The target is a nucleotidyl transferase AbiEii/AbiGii toxin family protein from Bacillota, or possibly one domain of it.

Target sequence: MKVQSIERTLADKIFAICDYYLQDNITRHSRHLYDIYKLLPLVPLDDTFKNLILEVRNIRATSPICPSANPNISISKLLRQIVEKQSYKTDYDTLTIGLLDEKIPYNTAITALLEIIKSNIFE

Starting nanobody, numbered sequentially along the chain: QVQLQESGGGLVQPGGSLRLSCAASGDISSIYLIGWYRQSPGKQRELVATITSNGDAEHVYSVKGRFTISRENAKNAWYLQMNSLKPEDTGVYYCHAVLYYAPDSWGQGTQVTVSS

In silico complex, binder last:
Amino acid sequence: MKVQSIERTLADKIFAICDYYLQDNITRHSRHLYDIYKLLPLVPLDDTFKNLILEVRNIRATSPICPSANPNISISKLLRQIVEKQSYKTDYDTLTIGLLDEKIPYNTAITALLEIIKSNIFE
Amino acid sequence: QVQLQESGGGLVQPGGSLRLSCAASGDISSIYLIGWYRQSPGKQRELVATITSNGDAEHVYSVKGRFTISRENAKNAWYLQMNSLKPEDTGVYYCHAVLYYAPDSWGQGTQVTVSS
């Protein structure tokens, strides 16, 4: 039996928030931002993770519900749009925050996306 | 790059007030968010409050109603007004800048001590 790694979980959540953004399907999915924020310090953003991202992207590209896996899509551009437009803020502030044990505010959680962008891991 | 310098810390009695200042220099326009963190002895650094470049302020629940983060529009300075201080607020307070296109910057910290 295979246990999914925290690295794989982080990669899947990054693609998921991009997919939900592209599909304009935000409601109830802002929890992924909190999860990314909590996972990011535990995952080195190195070449090993870069290779895992490529593997995860290839798997997701076989699914019609994973538009962000399309190789013509820039993940970094999508993440920057999510930050700039605050696309998940209303859902986060109204639904997600109430479910958290540790009440991490939206603007703090979203900085994890900026860290991912600045790492160039998707470039 | 952005350089940050905190000031305004000190010794204060329970129930007292302090105002911390964070002066920024360098590429100020690159700042997405300024935050205040604190670190008590033997604990990890913890978030206190943030304010975005467009003025959206957020505070953690333990300080809500007592602390207020703000920005001086005419200066490259941010403040943390701390009222109704408690001994558990004791710690080193750090100014933190999250930049759009560059690594984060941290100040050196300013000591706040709440004691009789």

All structures and outcomes here were computed, and none has been tested experimentally.

## Trial 1: A102E

The first swap, A102E, replaced an alanine in the nanobody's CDR3 whose backbone hydrogen-bonded to target Lys118. Predicted affinity stayed about level, so the starting design remained the parent, the best design so far. Glu102 kept the backbone bond, which needs no particular side chain, but formed no salt bridge with the lysine.

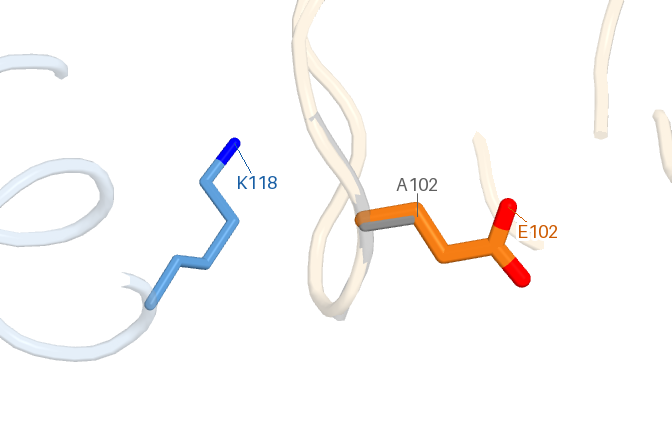
A102E beside target Lys118, with the old side chain gray, the new one orange and target residues blue, as in all close-ups. These views use one predicted model apiece and draw its polar contacts as dashes; some don't hold up in repeat predictions, and the text doesn't count them.

## Trial 2: T52Y

In CDR2, T52Y changed a threonine that rested against target Asn107. The modelled interaction got far weaker, and the swap was dropped. The variant could not be placed reliably on the target, perhaps because a tyrosine ring needs more room than this spot offers.

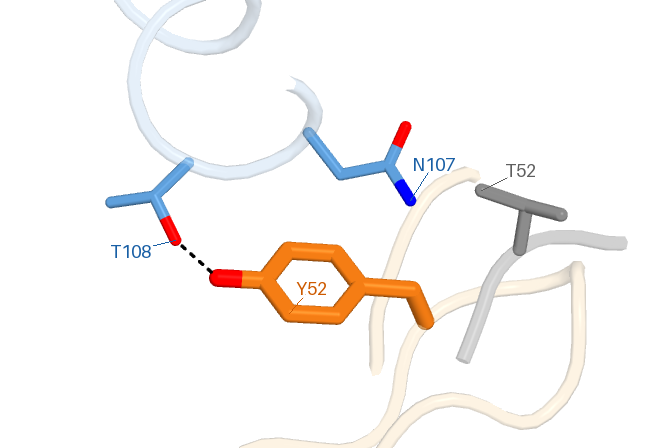
T52Y with target Asn107 and Thr108.

## Trial 3: P103Y

P103Y replaced a CDR3 proline that only grazed target Lys118. The variant scored far below the parent and was discarded. No dependable binding arrangement emerged. So faint a contact hardly explains the loss, but proline restricts the backbone and may have held the loop in shape.

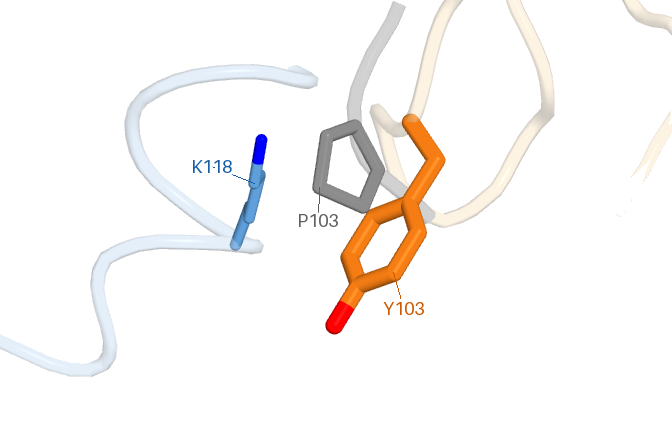
P103Y near target Lys118.

## Trial 4: T50N, D56S, Y100R and D104N

This trial combined T50N and D56S in CDR2 with Y100R and D104N in CDR3. Thr50 had brushed target Asn107 and Thr108, while Asp56 had a salt bridge to Lys89 and a hydrogen bond to Asn107. Tyr100 had lain at the fringe of target Arg80, Leu114 and Lys118, and Asp104 had a salt bridge to Lys118. Predicted affinity rose, and all four swaps passed into a new parent.

Asn50 hydrogen-bonded to target Asn107 and Thr108, and Ser56 made a backbone hydrogen bond with Asn107. Arg100 gained a salt bridge to target Glu84 and a backbone hydrogen bond with Arg80. Asn104, whose amide can both donate and accept hydrogen bonds, linked target Glu115 and Lys118. Elsewhere, binder Glu58 reached the backbone of target Tyr106, and binder Tyr32 left target Thr111. The new polar contacts apparently outweighed the lost salt bridges, though no single swap can be credited.

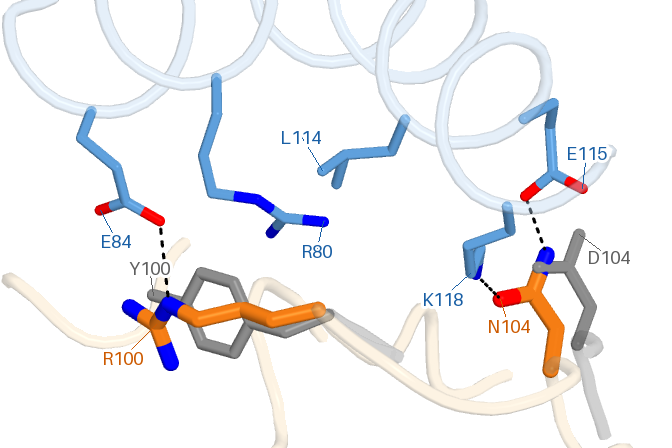
Y100R and D104N with target Arg80, Glu84, Leu114, Glu115 and Lys118.

## Trial 5: S56M and E58G

S56M and E58G both altered CDR2. Ser56 had its backbone bond with target Asn107. Glu58 lay against target Pro105 and Asn107 and hydrogen-bonded to the backbone of Tyr106 and Asn107, although it sat near the like-charged Asp93. Predicted affinity fell sharply, and the parent stood. The variant's placement was uncertain. Glycine would relieve the repulsion but forfeit the glutamate's contacts, and methionine may have added crowding.

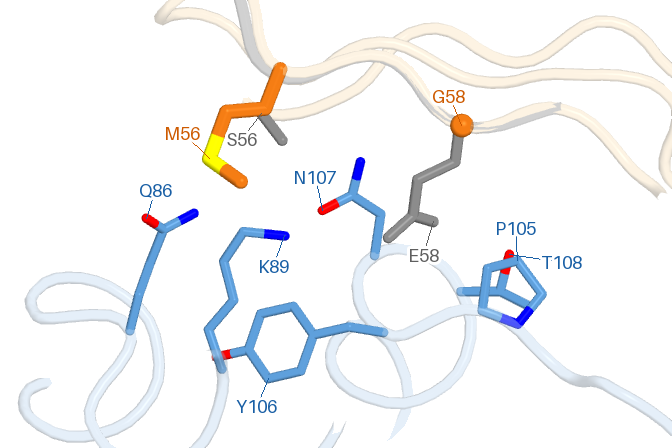
E58G and S56M, overlaid on the parent's pose, near target Lys89, Pro105, Tyr106 and Asn107.

## Trial 6: N104K

N104K changed the CDR3 asparagine that hydrogen-bonded to target Glu115 and Lys118. The modelled interaction weakened, so Asn104 stayed. Lys104 formed a salt bridge with Glu115 but lost the bond to Lys118. Beside this oppositely charged pair, a lysine probably attracts one partner while repelling the other.

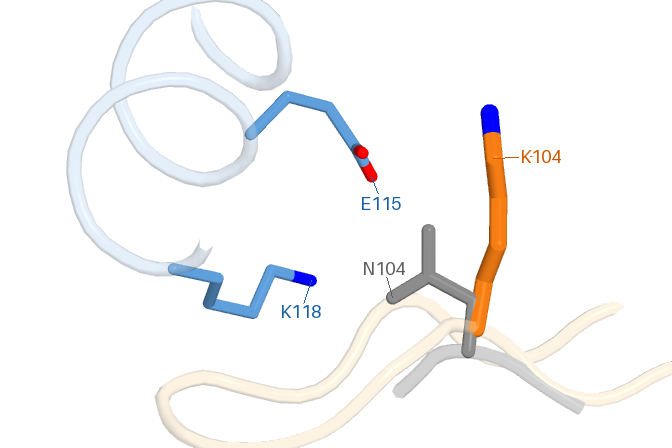
N104K with target Glu115 and Lys118.

## Trial 7: S56H

S56H put a ring in place of the CDR2 serine that made a backbone bond with target Asn107. This variant scored below the parent and was set aside. His56 preserved the bond, but binder Thr52 no longer pressed against Asn107, suggesting that the larger side chain disturbed the loop's fit.

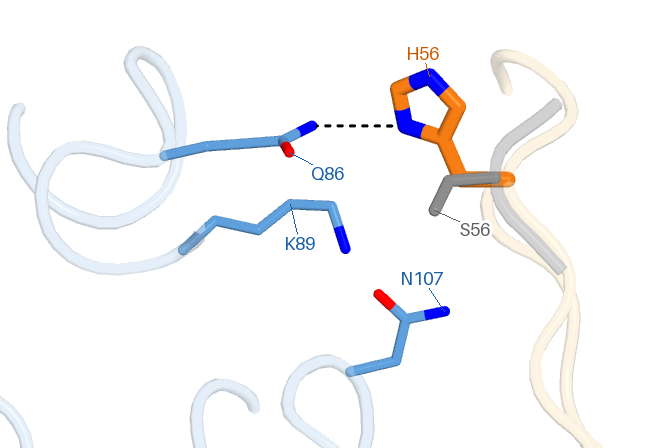
S56H with target Gln86, Lys89 and Asn107.

## Trial 8: L33R and V98Q

L33R in CDR1 came with V98Q in CDR3. Leu33 had leaned on target Asn107, and Val98 on Thr111. The modelled interaction became much weaker, and neither swap was kept. No trustworthy complex was found. Both swaps put longer, polar side chains where hydrophobic ones had met a target helix, so either could have spoiled the fit.

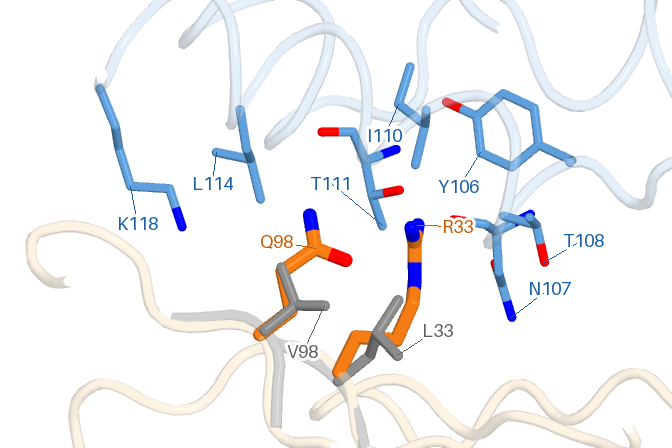
L33R and V98Q, overlaid on the parent's pose, near target Asn107, Ile110, Thr111 and Leu114.

## Trial 9: N50H, T52Y, L99E and N104Y

N50H and T52Y in CDR2 were joined by L99E and N104Y in CDR3. Asn50 had bonded to target Asn107 and Thr108, and Thr52 had touched Asn107. Leu99's backbone had bonded to target Lys118, and Asn104 to Glu115 and Lys118. Predicted affinity dropped steeply, leaving the parent in place. The variant had no well-defined position on the target. T52Y had been very costly alone, so this result says little about its companions.

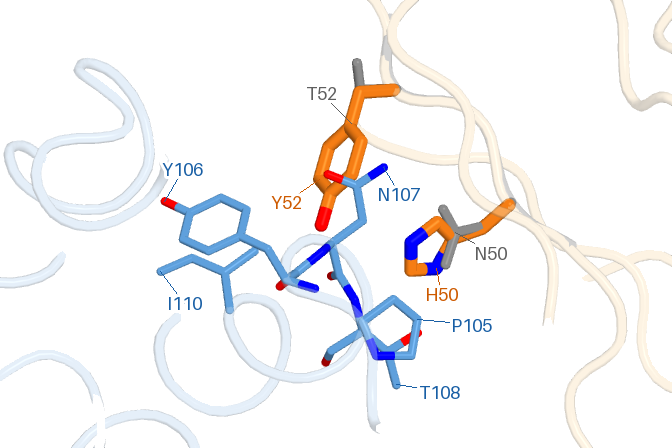
T52Y and N50H, overlaid on the parent's pose, near target Pro105, Asn107 and Thr108.

## Trial 10: Y32Q and L99E

Y32Q changed the CDR1 tyrosine lying across target Val83, Ile110 and Leu114. L99E changed the CDR3 leucine whose backbone bonded to Lys118. The pair scored far below the parent and was dropped.

Gln32 touched only Leu114, while Glu99 retained the backbone bond. Binder Val98 shifted from target Thr111 to Leu114, Arg100 lost its salt bridge to Glu84, and Tyr101 came away from Arg80. This wider disturbance of CDR3 may explain the loss, and either swap could have caused it.

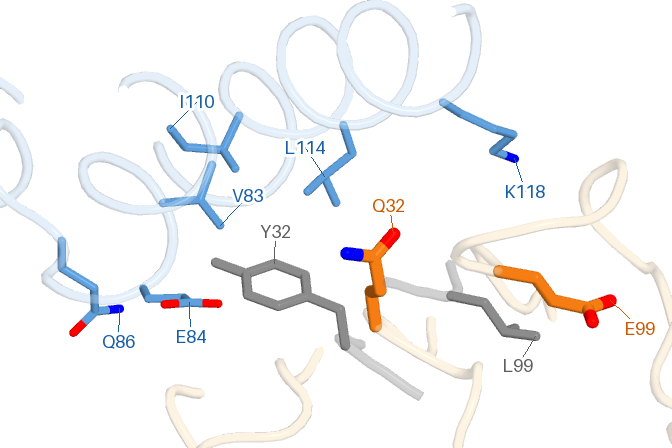
Y32Q and L99E with target Val83, Glu84, Ile110, Leu114 and Lys118.

## Trial 11: A57T

A57T enlarged a CDR2 alanine that scarcely reached target Asn107. The modelled interaction was essentially unchanged, and the parent kept its alanine. Thr57 was just as marginal, probably too far from the target to matter.

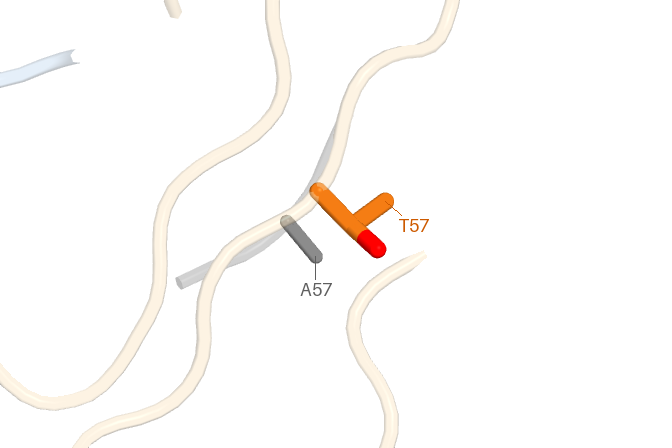
A57T, with no target residue close enough to be drawn.

## Trial 12: N50T, N54H, R100V and N104Y

N50T and N54H in CDR2 were tried with R100V and N104Y in CDR3. Asn50 had bonded to target Asn107 and Thr108, and Asn54 had skimmed Gln86. Arg100 had engaged target Arg80 and Glu84, and Asn104 had linked Glu115 and Lys118. Predicted affinity fell a long way, and none was retained. The complex could not be modelled with confidence, plausibly because several polar anchors were replaced at once.

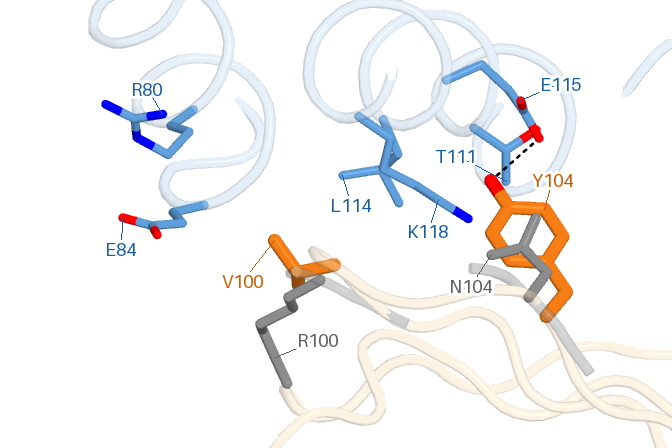
N104Y and R100V with target Arg80, Glu84, Glu115 and Lys118.

## Trial 13: T52N and A102E

T52N changed the CDR2 threonine resting on target Asn107, and A102E again replaced the CDR3 alanine whose backbone bonded to Lys118. The modelled interaction got stronger, and both swaps entered the new parent.

Asn52 hydrogen-bonded to target Gln86 and Asn107, while Glu102 simply kept the backbone bond. A compact amide seems to suit these amide partners without tyrosine's bulk. Since A102E had been neutral in the starting design, T52N is the likelier contributor, although it was not tested alone.

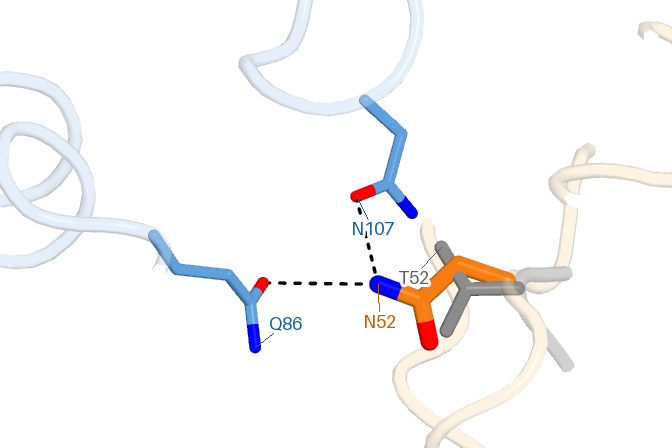
T52N with target Gln86 and Asn107.

## Trial 14: Y32H

Y32H put a smaller ring in place of the CDR1 tyrosine covering target Val83, Ile110 and Leu114. The variant scored about level with the parent, which kept Tyr32. His32 touched only Leu114, just as Gln32 had. Losing the Val83 and Ile110 contacts therefore seems insufficient to explain trial 10.

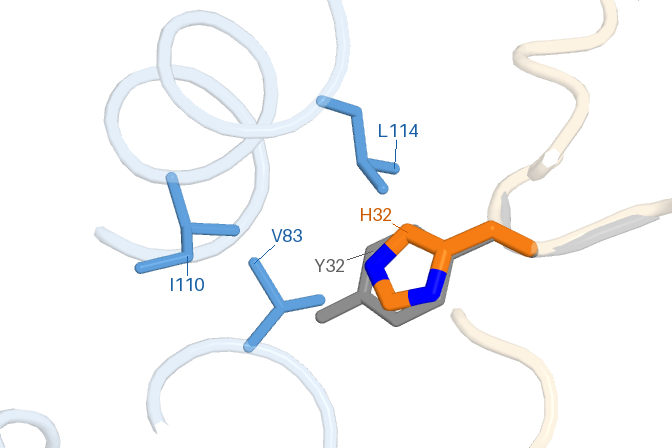
Y32H with target Val83, Ile110 and Leu114.

## Trial 15: L99F

L99F replaced the CDR3 leucine whose backbone hydrogen-bonded to target Lys118. Predicted affinity rose, and this variant became the parent. Phe99 made the same bond and nothing new, so the contacts do not explain the gain. The ring might help support the loop.

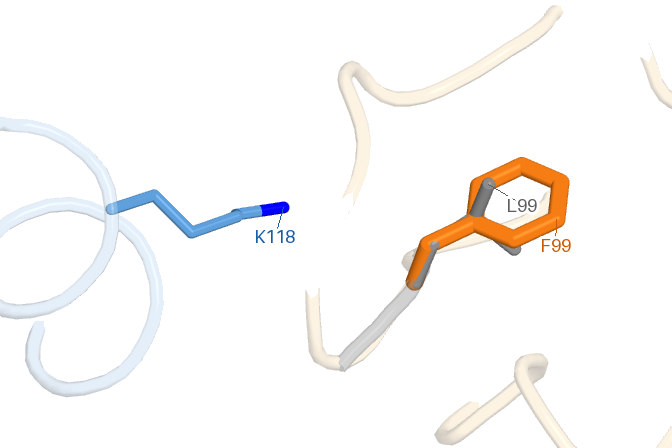
L99F near target Lys118.

## Trial 16: N50G, N54E, S56N and Y101G

N50G, N54E and S56N in CDR2 accompanied Y101G in CDR3. Asn50 had bonded to target Asn107 and Thr108, Asn54 had grazed Glu84 and Gln86, and Ser56 had its backbone bond with Asn107. Tyr101 had rested on target Arg80. The variant scored far below the parent and was discarded. Its placement was unreliable. The glycines removed contacting side chains, and Glu54 may have been repelled by Glu84, but these effects cannot be separated.

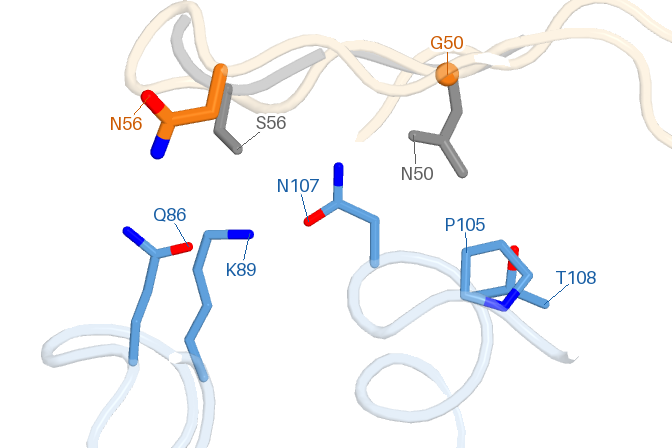
N50G and S56N, overlaid on the parent's pose, near target Gln86, Lys89, Asn107 and Thr108.

## Trial 17: Y32L, N50G, R100E and Y101N

Y32L, N50G, R100E and Y101N spanned all three CDRs. Tyr32 had covered target Val83, Ile110 and Leu114, and Asn50 had bonded to Asn107 and Thr108. Arg100 had paired with target Glu84, and Tyr101 had lain against Arg80. The modelled interaction got far weaker, so the parent stood. No credible arrangement emerged. Reversing the charge facing Glu84 is one plausible cause among several.

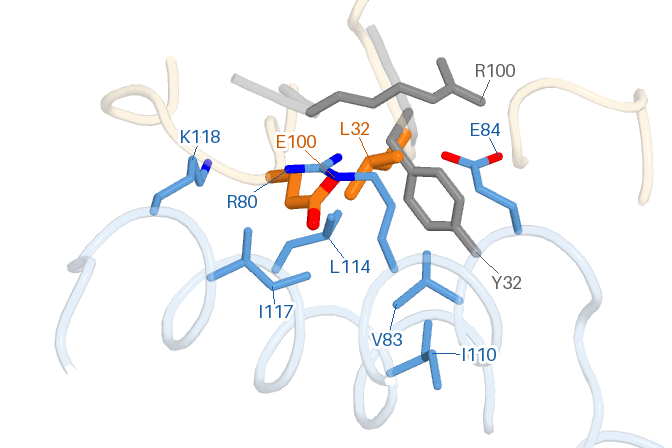
R100E and Y32L, overlaid on the parent's pose, near target Arg80, Val83, Glu84 and Leu114.

## What the target wants

The best design came from trial 15 and carried T50N, T52N, D56S, L99F, Y100R, A102E and D104N. Its interface was modelled with confidence, and its predicted affinity was far above the starting design's.

Final nanobody: QVQLQESGGGLVQPGGSLRLSCAASGDISSIYLIGWYRQSPGKQRELVANINSNGSAEHVYSVKGRFTISRENAKNAWYLQMNSLKPEDTGVYYCHAVFRYEPNSWGQGTQVTVSS

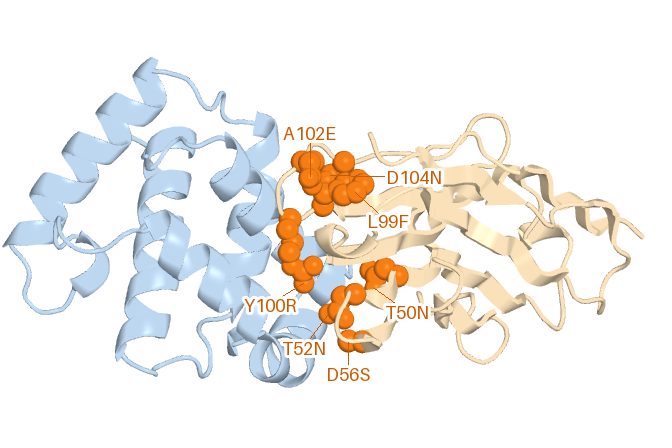
The final complex, with the target pale blue, the binder pale orange and side chains that differ from the start as orange spheres.

The predictions favor compact polar side chains around target Asn107: binder Asn50 also reaching Thr108, Asn52 also reaching Gln86, and a small Ser56. Binder Glu58 bonds to the nearby target backbone. In CDR3, they favor positive Arg100 opposite target Glu84, neutral Asn104 between Glu115 and Lys118, and phenylalanine over leucine at 99, with the backbones of 99 and 102 holding Lys118. Binder Leu33, Val98 and Tyr101 supply packing, though none was tested alone. Tyr32 covers the target's hydrophobic patch, where histidine did about as well, and positions 57 and 102 tolerated the swaps tried.

The predictions argue against bulky rings at binder positions 52 and 56, lysine at 104 and tyrosine in place of Pro103. Combinations that stripped away several established polar contacts also fared much worse.